The target was a CopG family ribbon-helix-helix protein from Thermofilaceae.

Target sequence: MRRISLTLPDEVYNALEELAEKMRIDNRSRLIADIIMAHSVSVLEEEKKYAGSIVILYDHSRGETVYAVTDLQHDFPEVHASLHMHLGEDLCVEILAVKGEGKRLRSLLAKLREVSGVITVQYTVVPIQ

Starting minibinder sequence: GEAEKERYRREVERLRREMEELVENSDPGDPAVRRRFRELYREFVYQRHRLYAGDEGVVFIHPKPQGPEDWLWYARSLRLPERQ

The predicted pose of the binder on its target:
Amino acid sequence: MRRISLTLPDEVYNALEELAEKMRIDNRSRLIADIIMAHSVSVLEEEKKYAGSIVILYDHSRGETVYAVTDLQHDFPEVHASLHMHLGEDLCVEILAVKGEGKRLRSLLAKLREVSGVITVQYTVVPIQ
Amino acid sequence: GEAEKERYRREVERLRREMEELVENSDPGDPAVRRRFRELYREFVYQRHRLYAGDEGVVFIHPKPQGPEDWLWYARSLRLPERQ
């Protein structure tokens, strides 16, 4: 456990306090750590390893969309499991349990985003090495 | 409609059975067998999505096979939920 001391502009300090209230986090060190970790994951380091989830919203009325999303999961051994949930109409949300290096996860994310019929791709991963 | 949904259900079950027979009668370590399984699987997923089109809250969870010995279990895990 390492200690630091921070001096913040008033505007940043107020934003931190407002975020703490909205997120219901009383411990400021925990809040700051959570923010840093979430931002660090948005910049996936190529050789660092991560684990977590990728969430895909897609239209399944067209076979080429389903084939592409399905084939990518097979092409990437970093995908360990999937959850499919139907949202009515022609929509599916799919959650992939993933573990792998940042460069591999970045490649998977990019390829998923290129698939016609994929509406949204989001991810939440944490560093594990 | 109901007739269309029943046709999707029969296709899903046919594809699931074909995948199960493939891994029972072949070496899942063989790349050609895995390639054939992938072709069946992606069609199965599409047909299953069409079967449940319009539904809300239907969930399927699939751990992926880790090695050749898991593929029979994986094929068997693709069974549809019971109808209510």

All structures and binding effects described here were predicted by computation, and none was measured.

The thing to know about the first round's mutation, K64F, is that it left predicted binding about the same. In a binder loop, K64 had hydrogen-bonded to the backbone of target Q73 and rested against Q73, V79 and H80. Phenylalanine lost that bond, kept the backbone pairing with H80 and spread onto target H74, A81 and S82. The wider packing brought no net benefit, and the starting design remained the best design so far.

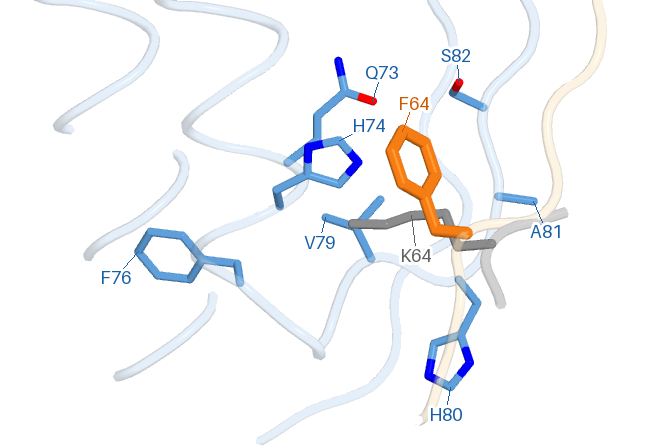
K64F near target Q73, H74, V79 and H80, with the old side chain gray, the new one orange and target residues blue. Here and below, any dashes link polar atoms that lie close in one sampled model; the text follows the consensus of the predictions, so the two can differ.

In round two, the predicted grip of the R42Y variant loosened sharply. R42, on the binder's second helix, had lain against target Y67 and T70 and formed a salt bridge with D71. Tyrosine kept the packing and even hydrogen-bonded to D71, but it carried no charge. This suggested that a neutral hydrogen bond was a poor substitute for the ion pair, so arginine stayed.

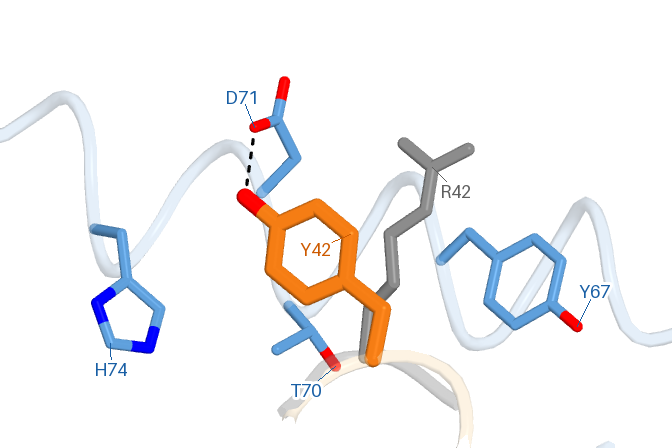
R42Y with target Y67, T70, D71 and H74.

K64R, in round three, left modelled binding essentially unchanged. Arginine preserved the bonds to the backbones of target Q73 and H80 and added one to the Q73 side chain, while its packing moved from V79 and H80 toward H74. The site apparently accommodated either long, positive side chain, and lysine was retained.

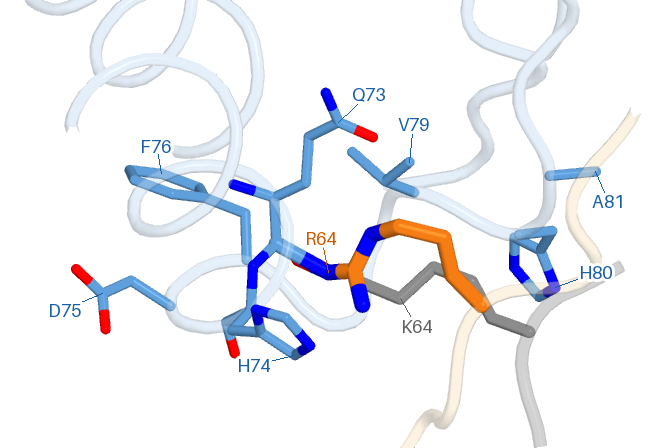
K64R with target Q73, H74, V79 and H80.

When the binder carried R50N in round four, its predicted affinity fell. From the second helix, R50 had reached a target loop region, hydrogen-bonding to H60, touching S61 and forming a salt bridge with D90. Asparagine, shorter and uncharged, made no lasting contact, and binder Y52 also lost its backbone bond to target H86. Reach and charge both seemed to matter, and the mutation was discarded.

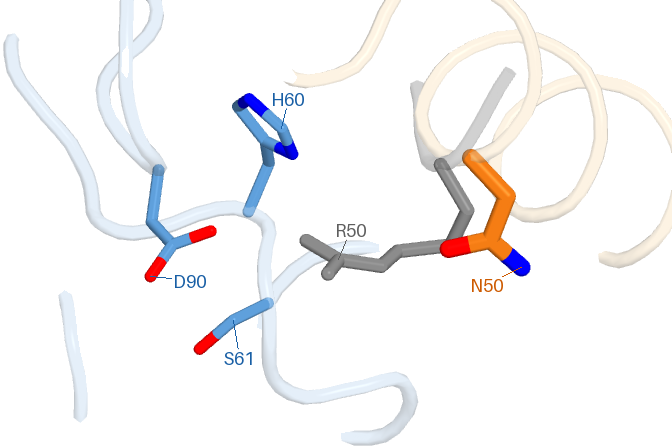
R50N with target H60, S61 and D90.

Once E43D was in the sequence, in round five, computed affinity was much as before. E43, also on the second helix, had packed against target Y67 and hydrogen-bonded to it. Aspartate did both despite being one carbon shorter, which probably explained the tolerance. With nothing gained, glutamate stayed.

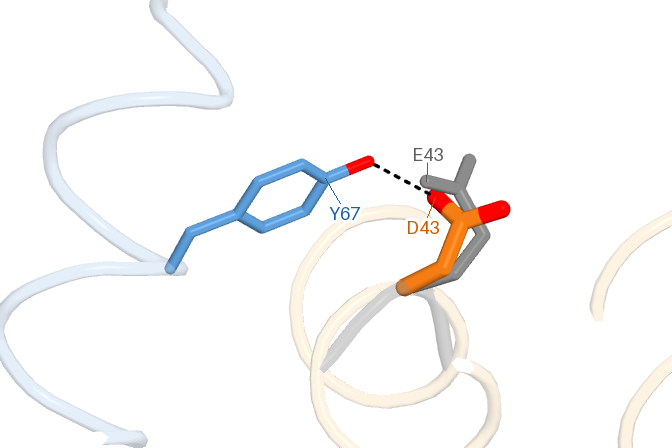
E43D beside target Y67.

The main point about Y46R, in round six, was that it greatly weakened the predicted interaction. The ring of Y46 had extended from the second helix across target R62, G63, V66 and Y67. Arginine reached only Y67, though with a hydrogen bond. Binder H49 and R50 lost their bonds to target Y58 and H60, and new contacts farther away did not compensate. The patch appeared to need a broad ring, and tyrosine was kept.

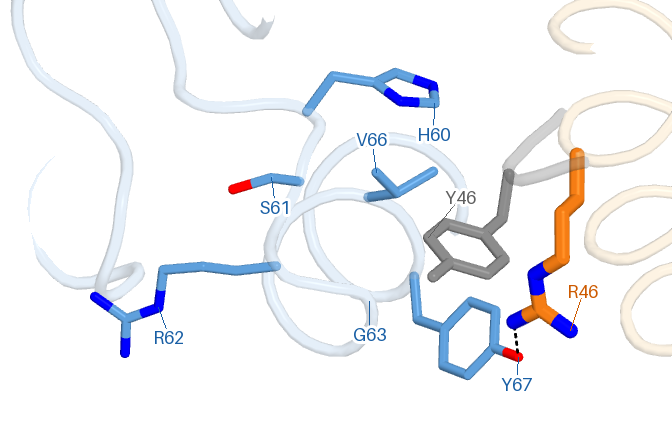
Y46R with target R62, G63, V66 and Y67.

The modelled grip of the F60I variant loosened in round seven. F60 sat in the binder strand that paired with a target strand, bonding to H84 through its backbone and leaning on it with its ring. Isoleucine kept only the backbone bond, and binder Y46 slipped off target Y67. A branched aliphatic side chain may have filled this space less well than a flat ring, and it was not adopted.

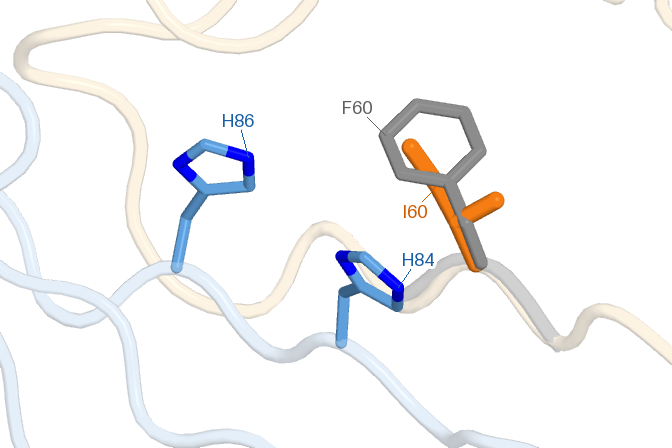
F60I with target H84 and H86.

R50Y, in round eight, weakened predicted binding severely. Tyrosine bonded to the backbone of target H60 and touched G63, but gave up arginine's salt bridge with D90. Binder R42 and V45 also lost their packing on target T70 and V66. Both replacements at position 50 had now removed the charge and fared worse, which pointed to the D90 pairing as a reason to keep arginine.

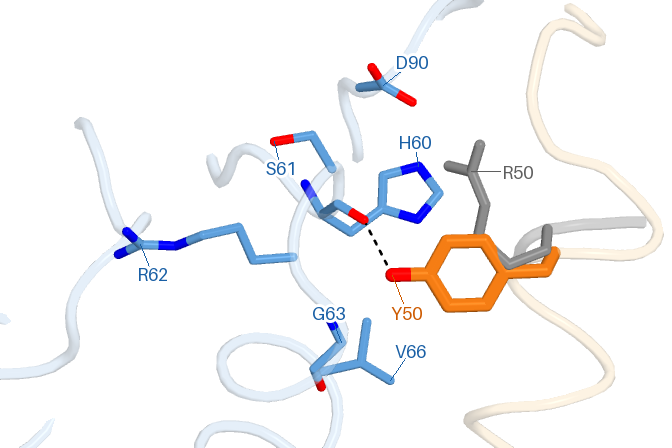
R50Y with target H60, S61, G63 and D90.

With R38K in the binder for round nine, expected affinity held steady. R38, on the second helix, had rested on target H74 and formed a salt bridge with D75. Lysine maintained the bridge and packed against D71 instead. The conservative swap offered no advantage and was set aside.

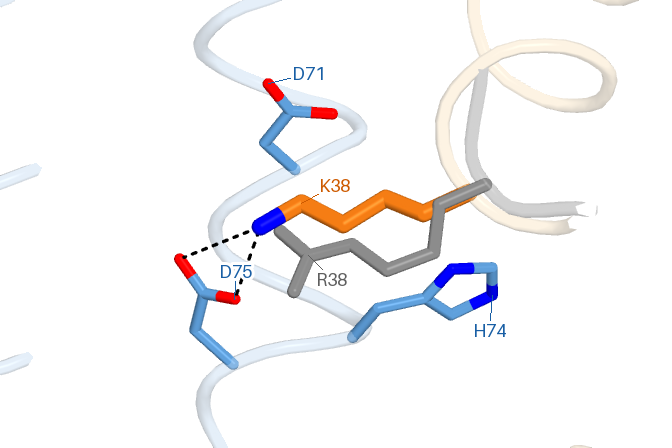
R38K with target D71, H74 and D75.

After R38E went into the sequence in round ten, predicted affinity was again about the same. Glutamate still touched target H74, but the charge reversal abolished the bridge to D75. Elsewhere, binder K64 found a bond to the backbone of target F76. The D75 bridge seemed dispensable in this design, although arginine remained in place.

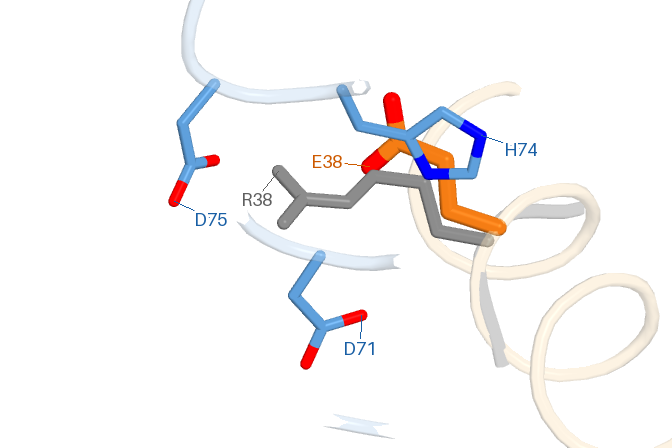
R38E with target D71, H74 and D75.

What mattered about A53S, in round eleven, was that it made little difference to the predicted interaction. A53, in the loop after the second helix, had only grazed the target. The serine hydroxyl allowed hydrogen bonds to target D90 and the backbone of E89, but binder Y52 lost its bond to H86 and F60 its packing on H84. Gains and losses may have cancelled, leaving the starting design still the best design so far.

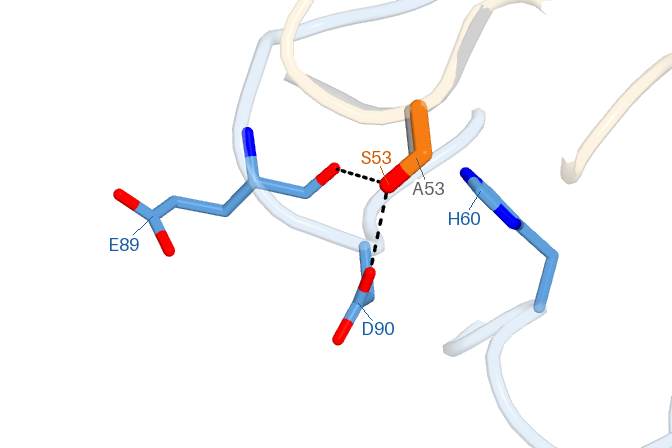
A53S with target H60, E89 and D90.

In round twelve, the predicted grip of the Q66R variant tightened. Q66, in the binder loop beyond the strand, had only brushed target H80, and arginine made no persistent contact at all. Nearby, binder K64 switched its hydrogen bond from the backbone of target Q73 to the side chain, but that switch had also appeared in variants that did not improve. The contacts therefore did not explain the gain. Q66R was carried forward as the best design so far.

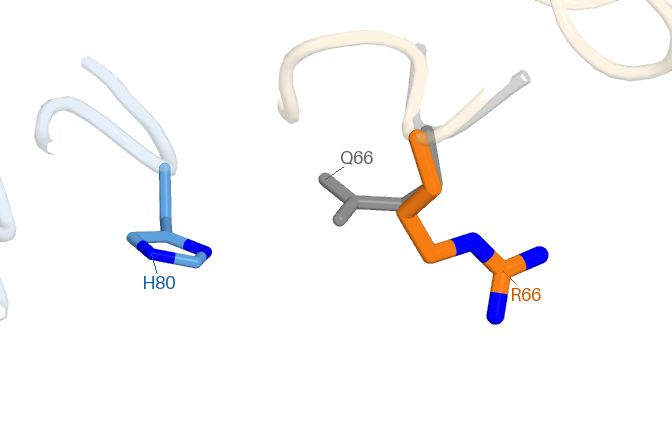
Q66R near target H80.

R38E, tried again in round thirteen on the design containing R66, weakened predicted binding. As before, glutamate kept contact with target H74 and lost the D75 salt bridge, while binder K64 shifted from the Q73 side chain to the backbones of Q73 and F76. An acid near D75 could be unfavorable, but the contacts did not show why the same reversal had been tolerated earlier. Its cost seemed to depend on the surrounding sequence, and R38 stayed.

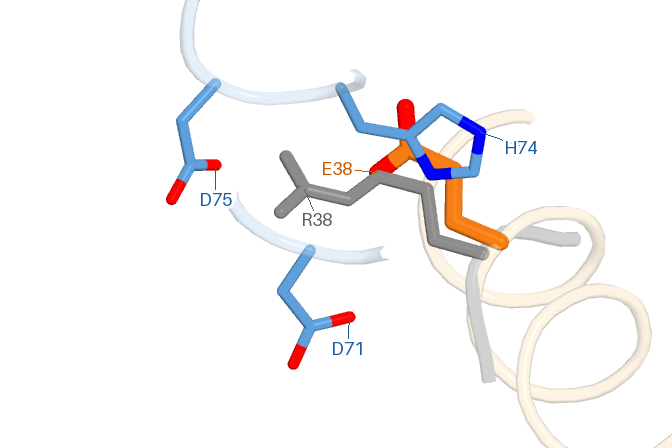
R38E in the design containing R66, with target D71, H74 and D75.

When the binder took on Y41H in round fourteen, its computed affinity rose. Y41, on the second helix, had packed against target T70 and H74. Histidine preserved both contacts and added a hydrogen bond to H74. Its smaller ring, whose nitrogens can donate or accept such bonds, probably supplied a polar partner without sacrificing packing. The design with H41 and R66 became the best design so far.

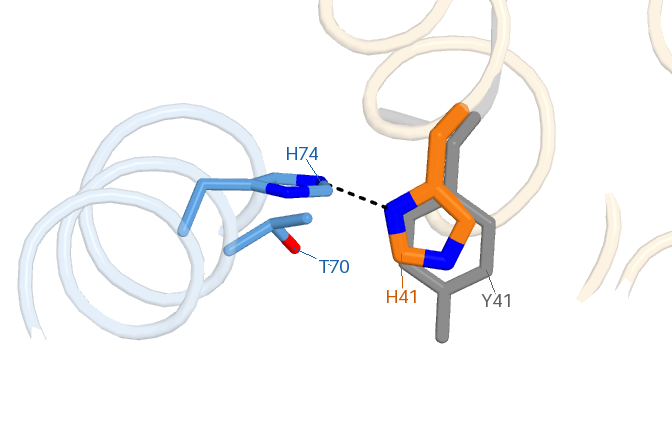
Y41H with target T70 and H74.

Once E56P was present, in round fifteen, predicted affinity was lower. E56, in the loop leading into the binder strand, had only skimmed the target, as did proline. The neighbors changed more: binder D55 lost its backbone bond to target G88, G54 switched from E89 to G88, and Y46 left R62. Proline restricts the backbone and lacks an amide hydrogen, so it may have distorted the loop. It was not kept.

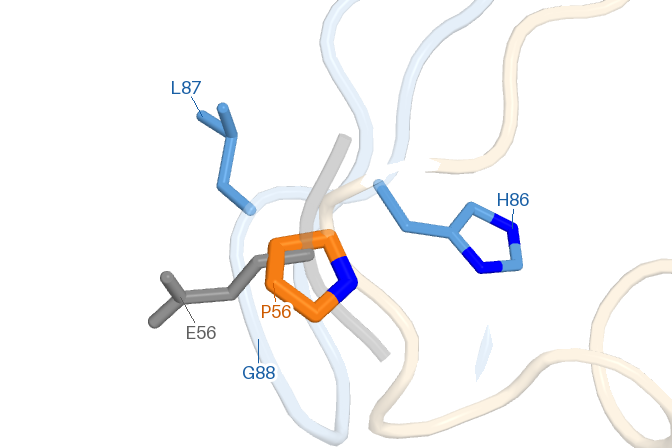
E56P with target H86, L87 and G88.

The result to note for K64F, revisited in round sixteen, was that it again left the predicted interaction much as it was. Phenylalanine traded lysine's hydrogen bond to target Q73 and packing on V79, H80 and A81 for packing on Q73 and H74. Binder H62 gained a bond to target H84, and R66 one to the Q73 backbone. The backbone pairing with H80 survived every substitution here and perhaps mattered more than the side chain. Lysine stayed.

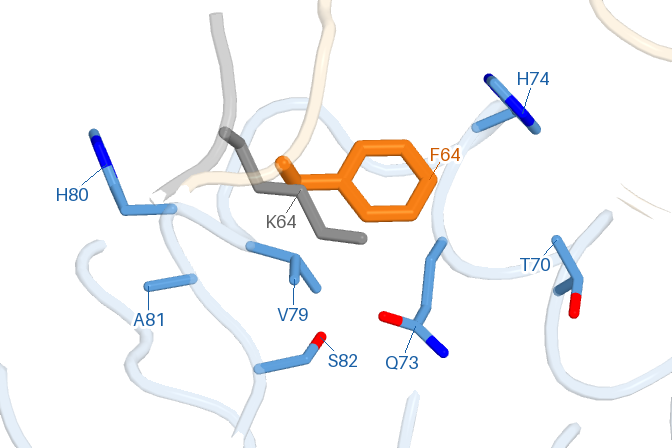
K64F in the design containing H41 and R66, with target Q73, H74, V79, H80 and A81.

In round seventeen, the modelled grip of the G57H variant neither tightened nor loosened appreciably. G57, at the start of the binder strand, had made a backbone bond with target H86, whereas histidine held no stable contact. The preceding loop rearranged, with binder G54 and E56 bonding to target G88 in place of the earlier bonds from G54 and D55. These alternatives may have offset the loss, but glycine was retained.

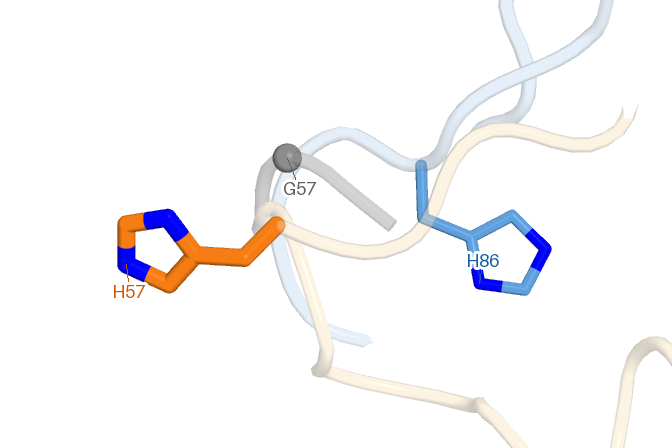
G57H near target H86.

F60K, in round eighteen, weakened predicted binding. Lysine kept the backbone bond to target H84, the only steady contact F60 had in the best design so far. However, binder V58 lost its pairing with target H86, and V59 left L83 and M85 for H84 and H86. Since isoleucine had also fared worse, the phenylalanine ring may have helped to position the binder's own structure, beyond any direct contact. The mutation was dropped.

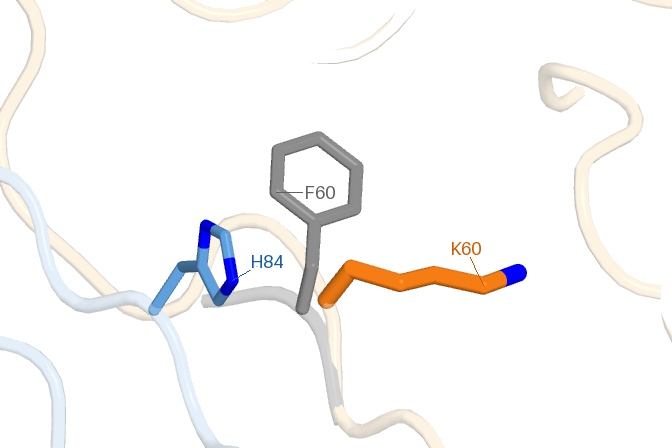
F60K beside target H84.

The best design overall was the one from round fourteen, carrying Y41H and Q66R. It was predicted to bind far better than the starting design, with a confidently modelled interface.

Final sequence: GEAEKERYRREVERLRREMEELVENSDPGDPAVRRRFRELHREFVYQRHRLYAGDEGVVFIHPKPRGPEDWLWYARSLRLPERQ

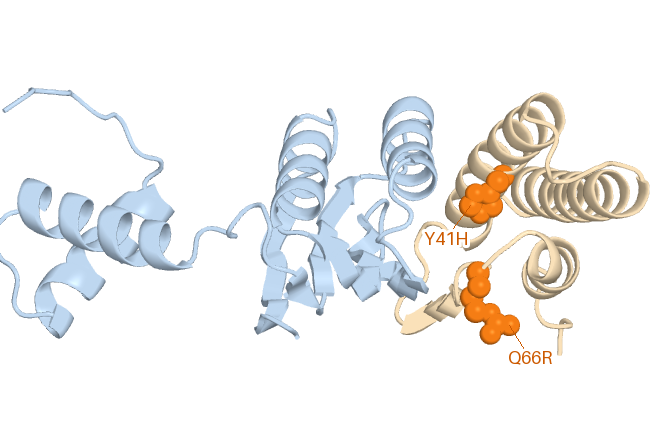
The final complex, with the target pale blue, the binder pale orange and the side chains that differ from the start shown as orange spheres.

For this target, the predictions favored a binder that combined a helix with a paired strand. On the helix, they favored arginine at 42 facing target D71, arginine at 50 facing D90, and a broad tyrosine ring at 46 over R62, G63, V66 and Y67. Histidine was preferred to tyrosine at 41, where it bonded to target H74. Either acid served at 43, and a positive residue was the safer choice at 38. Binder H49, bonded to target Y58 and H86, was central to the modelled interface but was never varied.

Along the strand, the favored design paired its backbone with target H80, S82, H84 and H86, laid the untested hydrophobic V59 and I61 against target L83, and kept phenylalanine at 60. Position 64 accepted lysine, arginine or phenylalanine, and arginine at 66 helped for reasons the contacts did not reveal. The predictions argued against removing the charge at 42 or 50, replacing the rings at 46 or 60, putting proline at 56 and, with R66 present, placing glutamate at 38. Extra hydrogen bonds or wider packing alone were no guarantee of better predicted binding.